The target was a DinB-like domain-containing protein from Thermoactinomycetaceae.

Target sequence: MMDGLKKQTGGMTVNHFLITQFEMGRERLQSFLQSTPETLSDQMPKGFNNTIHWNAGHILTVADALFELKMLPPKYKELFWNGTKPADWTGDVPSLKTLISQLQEQMEPIKETLSDGLEKKLEKPIQLPNGYQMETTGSVVGFNNSHEAIHMGYMNALKRTIEGQSQ

Starting minibinder sequence: SEERREIFRDLLEEYEELKEEMEELYPRLKSNDGEDPEEREELIAQTIEIMAAAEEQIELLRRILR

Predicted complex (target, then binder):
């Protein structure tokens, strides 16, 4: 459909898409986690090094850091950051139900960081080799969307493996 | 910023480990005389997609961090 195609040249087509992609990804993630029995979420089948429970916390914790929200307790990095494993957990760990709620609650704060537009330059841009620069709010959104999609795929593989075992 | 650059270094390591993990899983899925061949094919496809996506991110992050 070609309704006013020249009038759609603004940032709306590009920037809006990344926000929509984030929203769709979080909706898919929410549905996936809500349909996962809690008894499956802590299983770690042979060949895997983490769990659905860990992946949910990991997505939440990395997004908090990438968007600089600073809304999560510091313990979440001890539990869910890169290099952590559920096998090493000690003490209280937020439940999957709690993480599901926090993932939903995180959406509005993230979108608020984007309210000035995705072309807005970061105060401290990341200098890349070869003259490339991660300079804008939009690039952070894109990077986060990819990260969440990869972990969603990994969680899907976990769930299929757990359910496919004849036990 | 330096904080984001450190996050990216950690994510590069994450994706490298994920790719290795999937590369180890893939041959096991192919050699399994699975009781549910439809589920096995779905797992194989998912593993391939994860490896490809991780490789793209590894390449990007290596350029970011070089």
């Amino acid at each position: 459909m070609m309704d006013g195609l020249k009038k759609q040249t603004g940032g709306m087509t590009v920037n809006h898409f990344l926000i929509t992609q984030f929203e769709m990804g979080r909706e898919r993630l929410q549905s996936f986690l809500q349909s996962t029995p809690e008894t499956l979420s802590d299983q770690m089948p042979k060949g895997f090094n983490n769990t659905i429970h860990w992946n949910a916390g990991h997505i939440l914790t990395v997004a908090d850091a990438l968007f600089e929200l600073k809304m999560l307790p510091p313990k979440y990095k001890e539990l869910f950051w890169n290099g952590t494993k559920p096998a090493d957990w000690t003490g209280d760990v937020p439940s999957l139900k709690t993480l599901i709620s926090q993932l939903q609650e995180q959406m509005e704060p993230i979108k608020e960081t984007l309210s000035d537009g995705l072309e807005k330059k970061l105060e401290k841009p990341i200098q890349l080799p070869n003259g490339y620069q991660m300079e804008t709010t939009g690039s952070v959104v894109g990077f986060n969307n990819s990260h969440e999609a990869i972990h969603m795929g990994y969680m899907n593989a976990l769930k299929r493996t757990i359910e496919g075992q004849s036990q | 910023s330096e904080e984001r650059r450190e996050i990216f270094r950690d994510l590069l390591e994450e994706y490298e480990e994920l790719k290795e993990e999937m590369e180890e899983l893939y041959p096991r899925l192919k050699s399994n005389d699975g009781e549910d061949p439809e589920e096995r094919e779905e797992l194989i496809a998912q593993t391939i997609e994860i490896m490809a996506a991780a490789e793209e991110q590894i390449e990007l992050l290596r350029r970011i961090l070089r």

All structures and effects on binding described here were computed predictions, not measurements.

## Trial 1

L11Q+E14Y was predicted to greatly destabilize the complex relative to the starting design, which served as the reference. Binder L11 had packed against target F143 and H147, while E14 hydrogen-bonded to the target's H58, H147 and H151. The variant could not be placed reliably. Glutamine is polar for a hydrophobic contact, and tyrosine probably could not mimic a carboxylate among histidines.

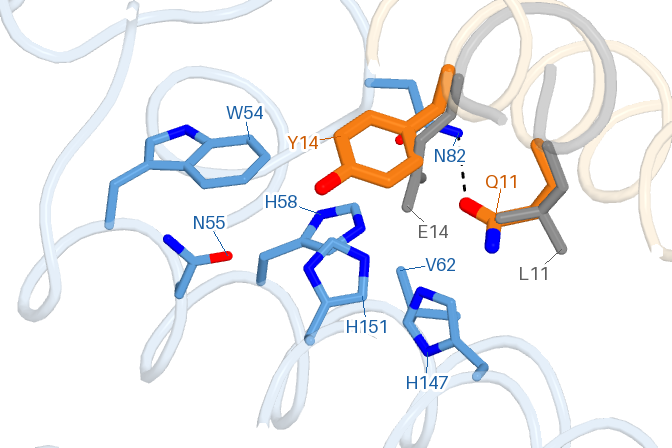
E14Y and L11Q near target H58, H147 and H151, with old side chains gray, new ones orange and target residues blue. Dashes in these pictures mark polar contacts in a single prediction; a bond that most other predictions lack is treated as absent in the text.

## Trial 2

S1L+F8V+L60V was expected to give a much weaker binder. In the reference, S1 made a backbone hydrogen bond with target K124, F8 lay against target I126, M134 and F143, and L60 also met F143. No dependable pose emerged, but the smaller valines may have left this hydrophobic patch underfilled.

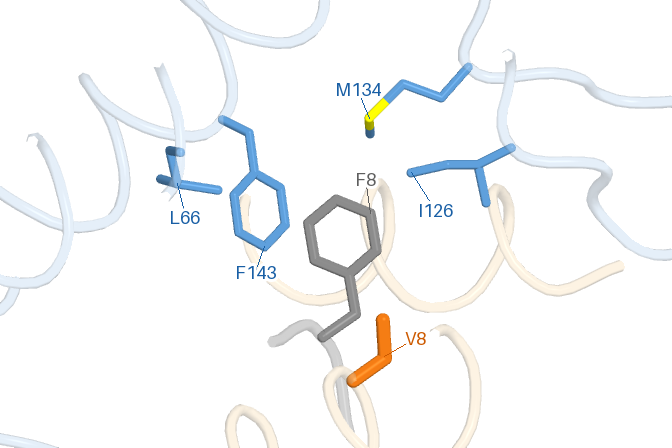
F8V, laid onto the reference pose, with target L66, I126, M134 and F143.

## Trial 3

F8L+L18A was predicted to destabilize the complex severely, and its pose was uncertain. Leucine removed the aromatic ring facing target I126, M134 and F143, while alanine cut back the side chain resting on target Y154. Either could have cost buried surface.

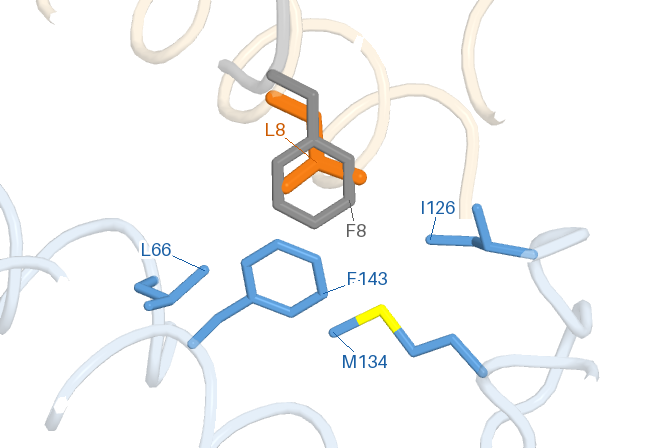
F8L beside target L66, I126, M134 and F143.

## Trial 4

With E21M+E42D+L43Y, a far weaker binder was expected. Binder E21 had hydrogen-bonded to target Y154 and the N49 backbone, E42 formed a salt bridge with target R160, and L43 packed on target A157. Methionine is a poor hydrogen-bond partner, aspartate has less reach and tyrosine needs more room, but without a trustworthy pose these remained possible explanations only.

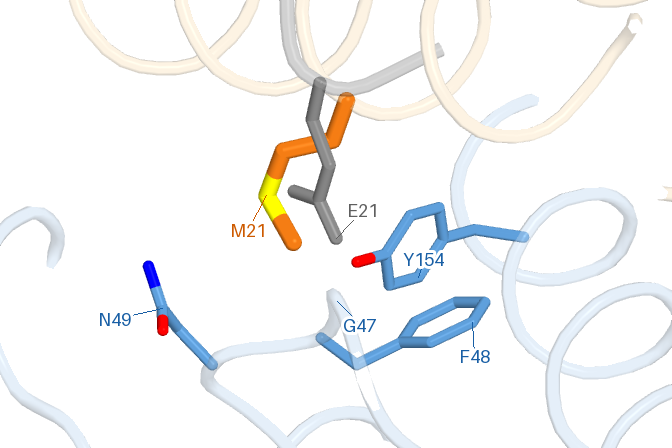
E21M near target F48, N49 and Y154.

## Trial 5

I7V+L43D was predicted to destabilize the complex. Valine shortened the side chain packed against target A65 and W81, and aspartate put a charge where leucine had covered target A157. Both plausibly eroded hydrophobic contact, although the variant's placement was unresolved.

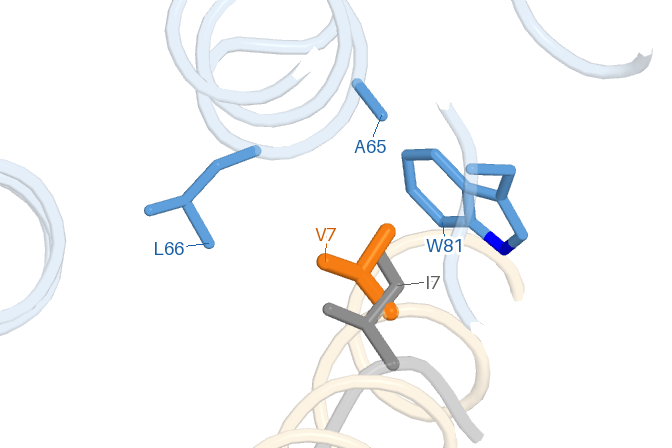
I7V beside target A65, L66 and W81.

## Trial 6

I7F+E39W was expected to make a much weaker binder, with no convincing pose. Phenylalanine may have been too bulky beside target A65 and W81, while tryptophan could not keep E39's salt bridge to target R160.

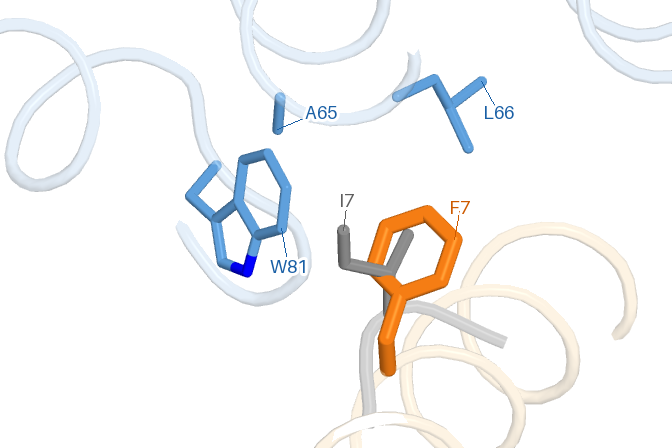
I7F, laid onto the reference pose, with target A65, L66 and W81.

## Trial 7

For E14I+Y15H, the prediction was a strongly destabilized complex. Isoleucine could not supply E14's hydrogen bonds to the target histidines, and histidine offered less surface than Y15 had laid against target H147 and I150. The modelled arrangement was too uncertain to show new contacts.

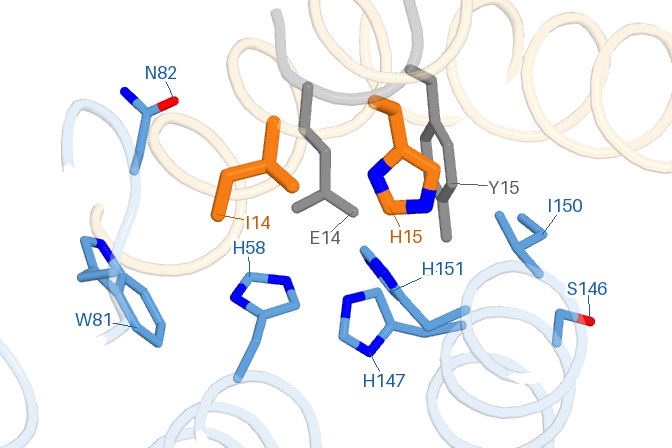
E14I and Y15H among target H58, H147, I150 and H151.

## Trial 8

L18I+E35M+R66S was expected to be a much stronger binder and became the reference. I18 packed on target Y154, as leucine had. In a binder loop, M35 grazed target R160 and G164, where E35 had no lasting partner. At the binder's end, S66 gave up arginine's faint contact with target P129 and N130. These modest differences did not explain so large a gain.

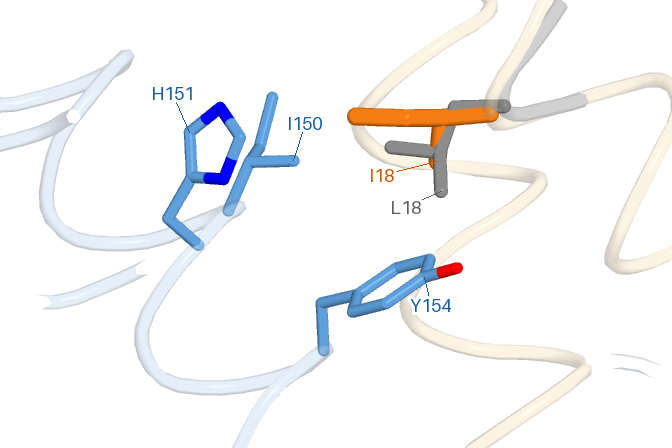
L18I beside target I150, H151 and Y154.

## Trial 9

E2T+E14P was predicted to destabilize the complex considerably. T2 lost glutamate's salt bridge with target K124. P14 only packed on target N82, abandoning the hydrogen bonds to H58, H147 and H151; proline also tends to disrupt helices. New contacts elsewhere, including a hydrogen bond from binder R28 to the target K46 backbone, apparently did not compensate.

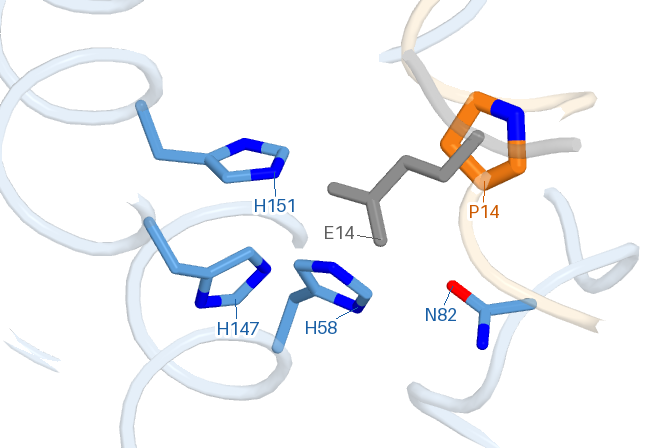
E14P with target H58, N82, H147 and H151.

## Trial 10

A far weaker binder was expected from I18F+Q57S, which found no reliable pose. Phenylalanine may have crowded the spot beside target Y154, while serine shortened a side chain that had brushed target F143, S146 and I150.

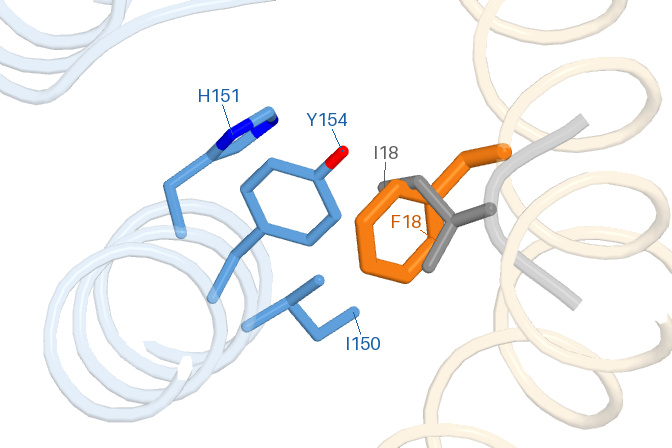
I18F near target I150, H151 and Y154.

## Trial 11

S1D+E13D was predicted to destabilize the complex. Binder S1 had been hydrogen-bonding to target E68, whereas D1 lay against target K124, perhaps repelled by E68's like charge. Position 13 had no consistent target contact with either residue, though aspartate is less favorable in a helix.

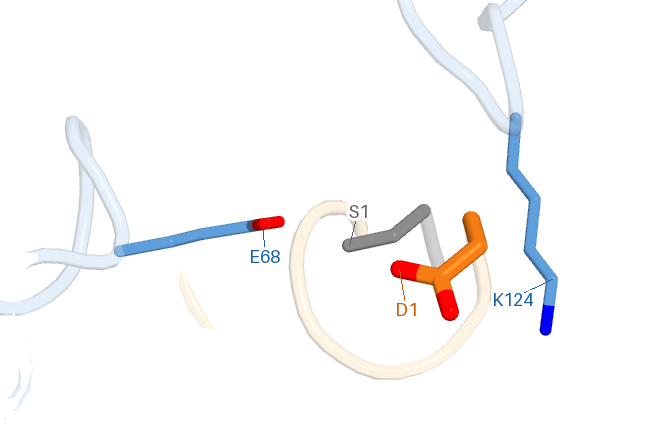
S1D with target E68 and K124.

## Trial 12

L11I+E14L was expected to yield a much weaker binder. I11 kept leucine's contact with target H147 and added F143. L14 still packed on target H58 and H151, but the hydrogen bonds to the histidines were gone. This suggested that filling the space was insufficient without glutamate's polar chemistry.

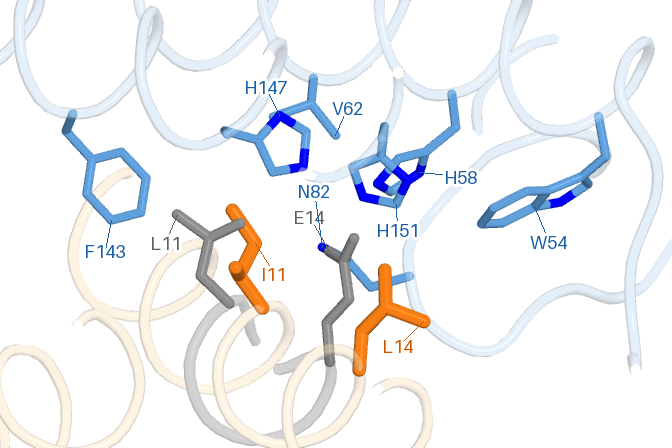
E14L and L11I with target H58, F143, H147 and H151.

## Trial 13

E39D+R63E was predicted to make the complex less stable. Binder E39 had lightly touched target R160 and Q167, and the shorter D39 reached only Q167. Position 63 packed on target P129 with either charge. The contacts offered little explanation for the decline.

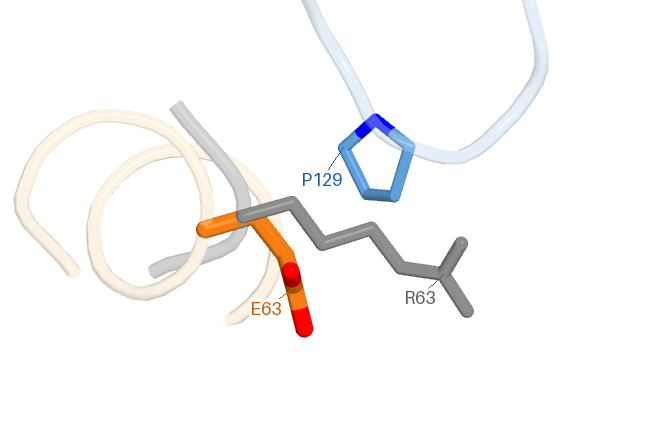
R63E beside target P129.

## Trial 14

T47V+I50V was predicted to stabilize the complex and was carried forward. Position 47 made no regular target contact before or after, and V50 sat against target G153 as isoleucine had. Elsewhere, binder D10 gained a backbone hydrogen bond to target N82, and Q46 gained packing on target N156. A smaller residue opposite glycine may have let the helices settle together, though neither change was tested alone.

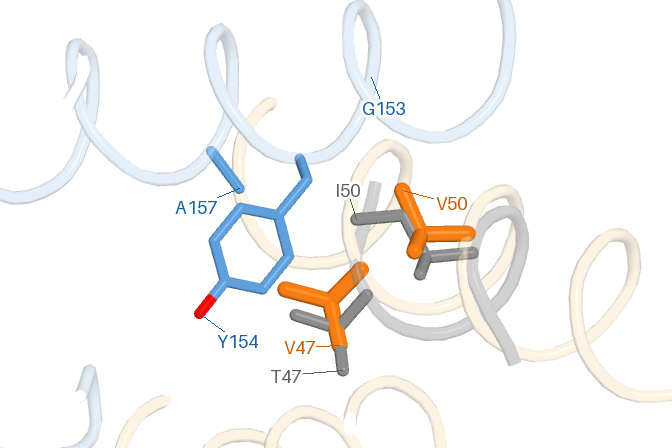
I50V and T47V near target G153, Y154 and A157.

## Trial 15

L43D+Q46I was expected to be a weaker binder. D43 formed a salt bridge with target R160 but lost leucine's packing on A157 and T161. I46 gave up glutamine's hydrogen bond to target N156 and its G153 contact, packing instead along N156, A157 and R160. As in trial 5, aspartate at 43 accompanied a decline, suggesting that hydrophobic cover mattered more than the charge pair.

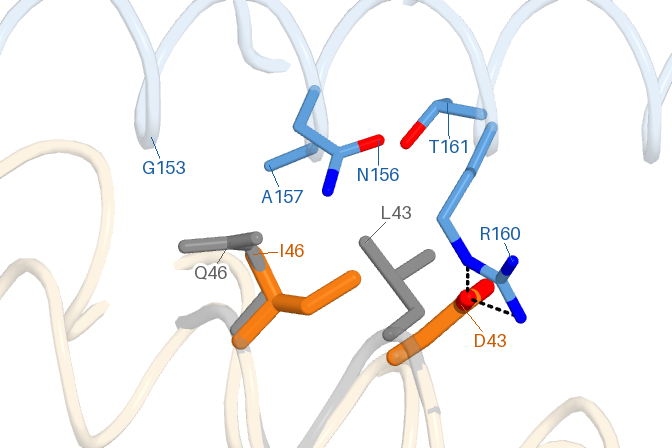
Q46I and L43D with target N156, A157, R160 and T161.

## Trial 16

F8Y+Q46I was predicted to stabilize the complex and became the new reference. Y8 retained the ring's packing on target I126 and F143 and added a hydrogen bond to E135. Binder R4 shifted away from target L66, E68 and V140 to pack on L122 and form a salt bridge with E135. I46 made the same contacts as in trial 15, which pointed to L43D as the likelier liability there. The gain here could have come from either change.

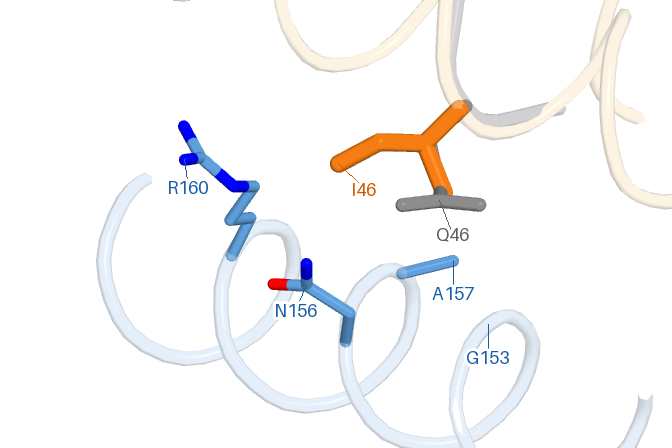
Q46I beside target G153, N156, A157 and R160.

## Trial 17

D10E+E14R+L43N was expected to be a far weaker binder. E10 kept the hydrogen bond to target W81 but lost the backbone one to N82. R14 packed on target W54 and H151 without glutamate's hydrogen bonds, and N43 traded packing on target A157 for a hydrogen bond to R160. A long, positive side chain probably suited the histidine cluster poorly.

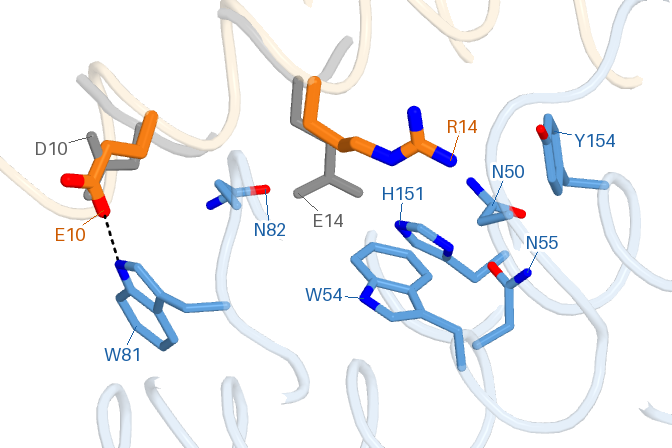
E14R and D10E with target W54, W81, N82 and H151.

## Trial 18

Y8F+E14R was predicted to destabilize the complex markedly. F8 packed on target I126, M134 and F143, but both it and binder R4 lacked the links to target E135. R14 again lay against target W54 and H151 without bonding to the histidines. Since phenylalanine had served in earlier references, E14R was the likelier main cause.

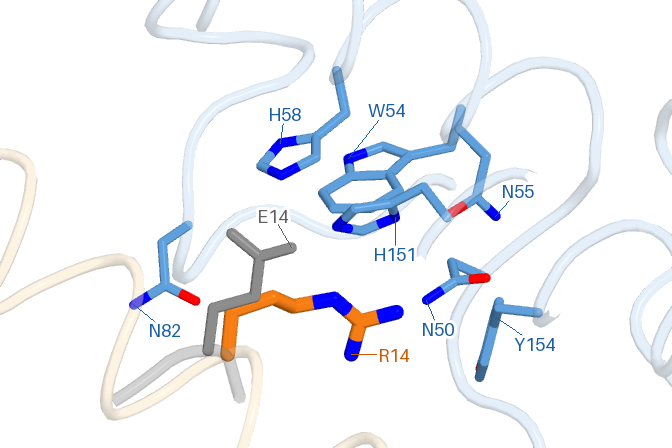
E14R near target W54, H58 and H151.

## The final design

The best design came from trial 16 and carried F8Y+L18I+E35M+Q46I+T47V+I50V+R66S. It was expected to be a much stronger binder than the start, and its modelled interface was well defined.

Final sequence: SEERREIYRDLLEEYEEIKEEMEELYPRLKSNDGMDPEEREELIAIVIEVMAAAEEQIELLRRILS

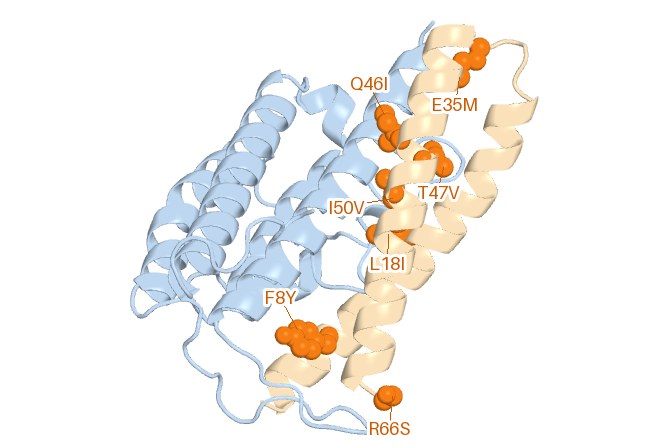
The whole final complex, with the target pale blue, the binder pale orange and side chains differing from the start as orange spheres.

Because changes always came in groups, preferences at single positions remained inferences. Most consistently, the predictions favored glutamate at binder position 14, hydrogen-bonded to target H58, H147 and H151. Every variant with an aromatic, aliphatic, proline or arginine residue there fared much worse.

Elsewhere on the first helix, they favored an aromatic ring at 8 against target I126 and F143, preferably tyrosine, which reached E135 alongside binder R4. Medium-sized aliphatic residues suited 7, 11 and 18, facing target W81, H147 and Y154 respectively. The best design also kept Y15 against target H147 and I150, and the hydrogen bonds from D10 to target W81 and E21 to target Y154.

On the second helix, the predictions favored leucine at 43 and isoleucine at 46 over target A157, valine at 50 opposite target G153, a salt bridge from E42 to target R160, and hydrophobic residues at 60, 61 and 64 around target F143. They argued against replacing E14, dropping the ring at 8, shrinking or enlarging the side chains at 7 and 18, and putting a polar residue at 43.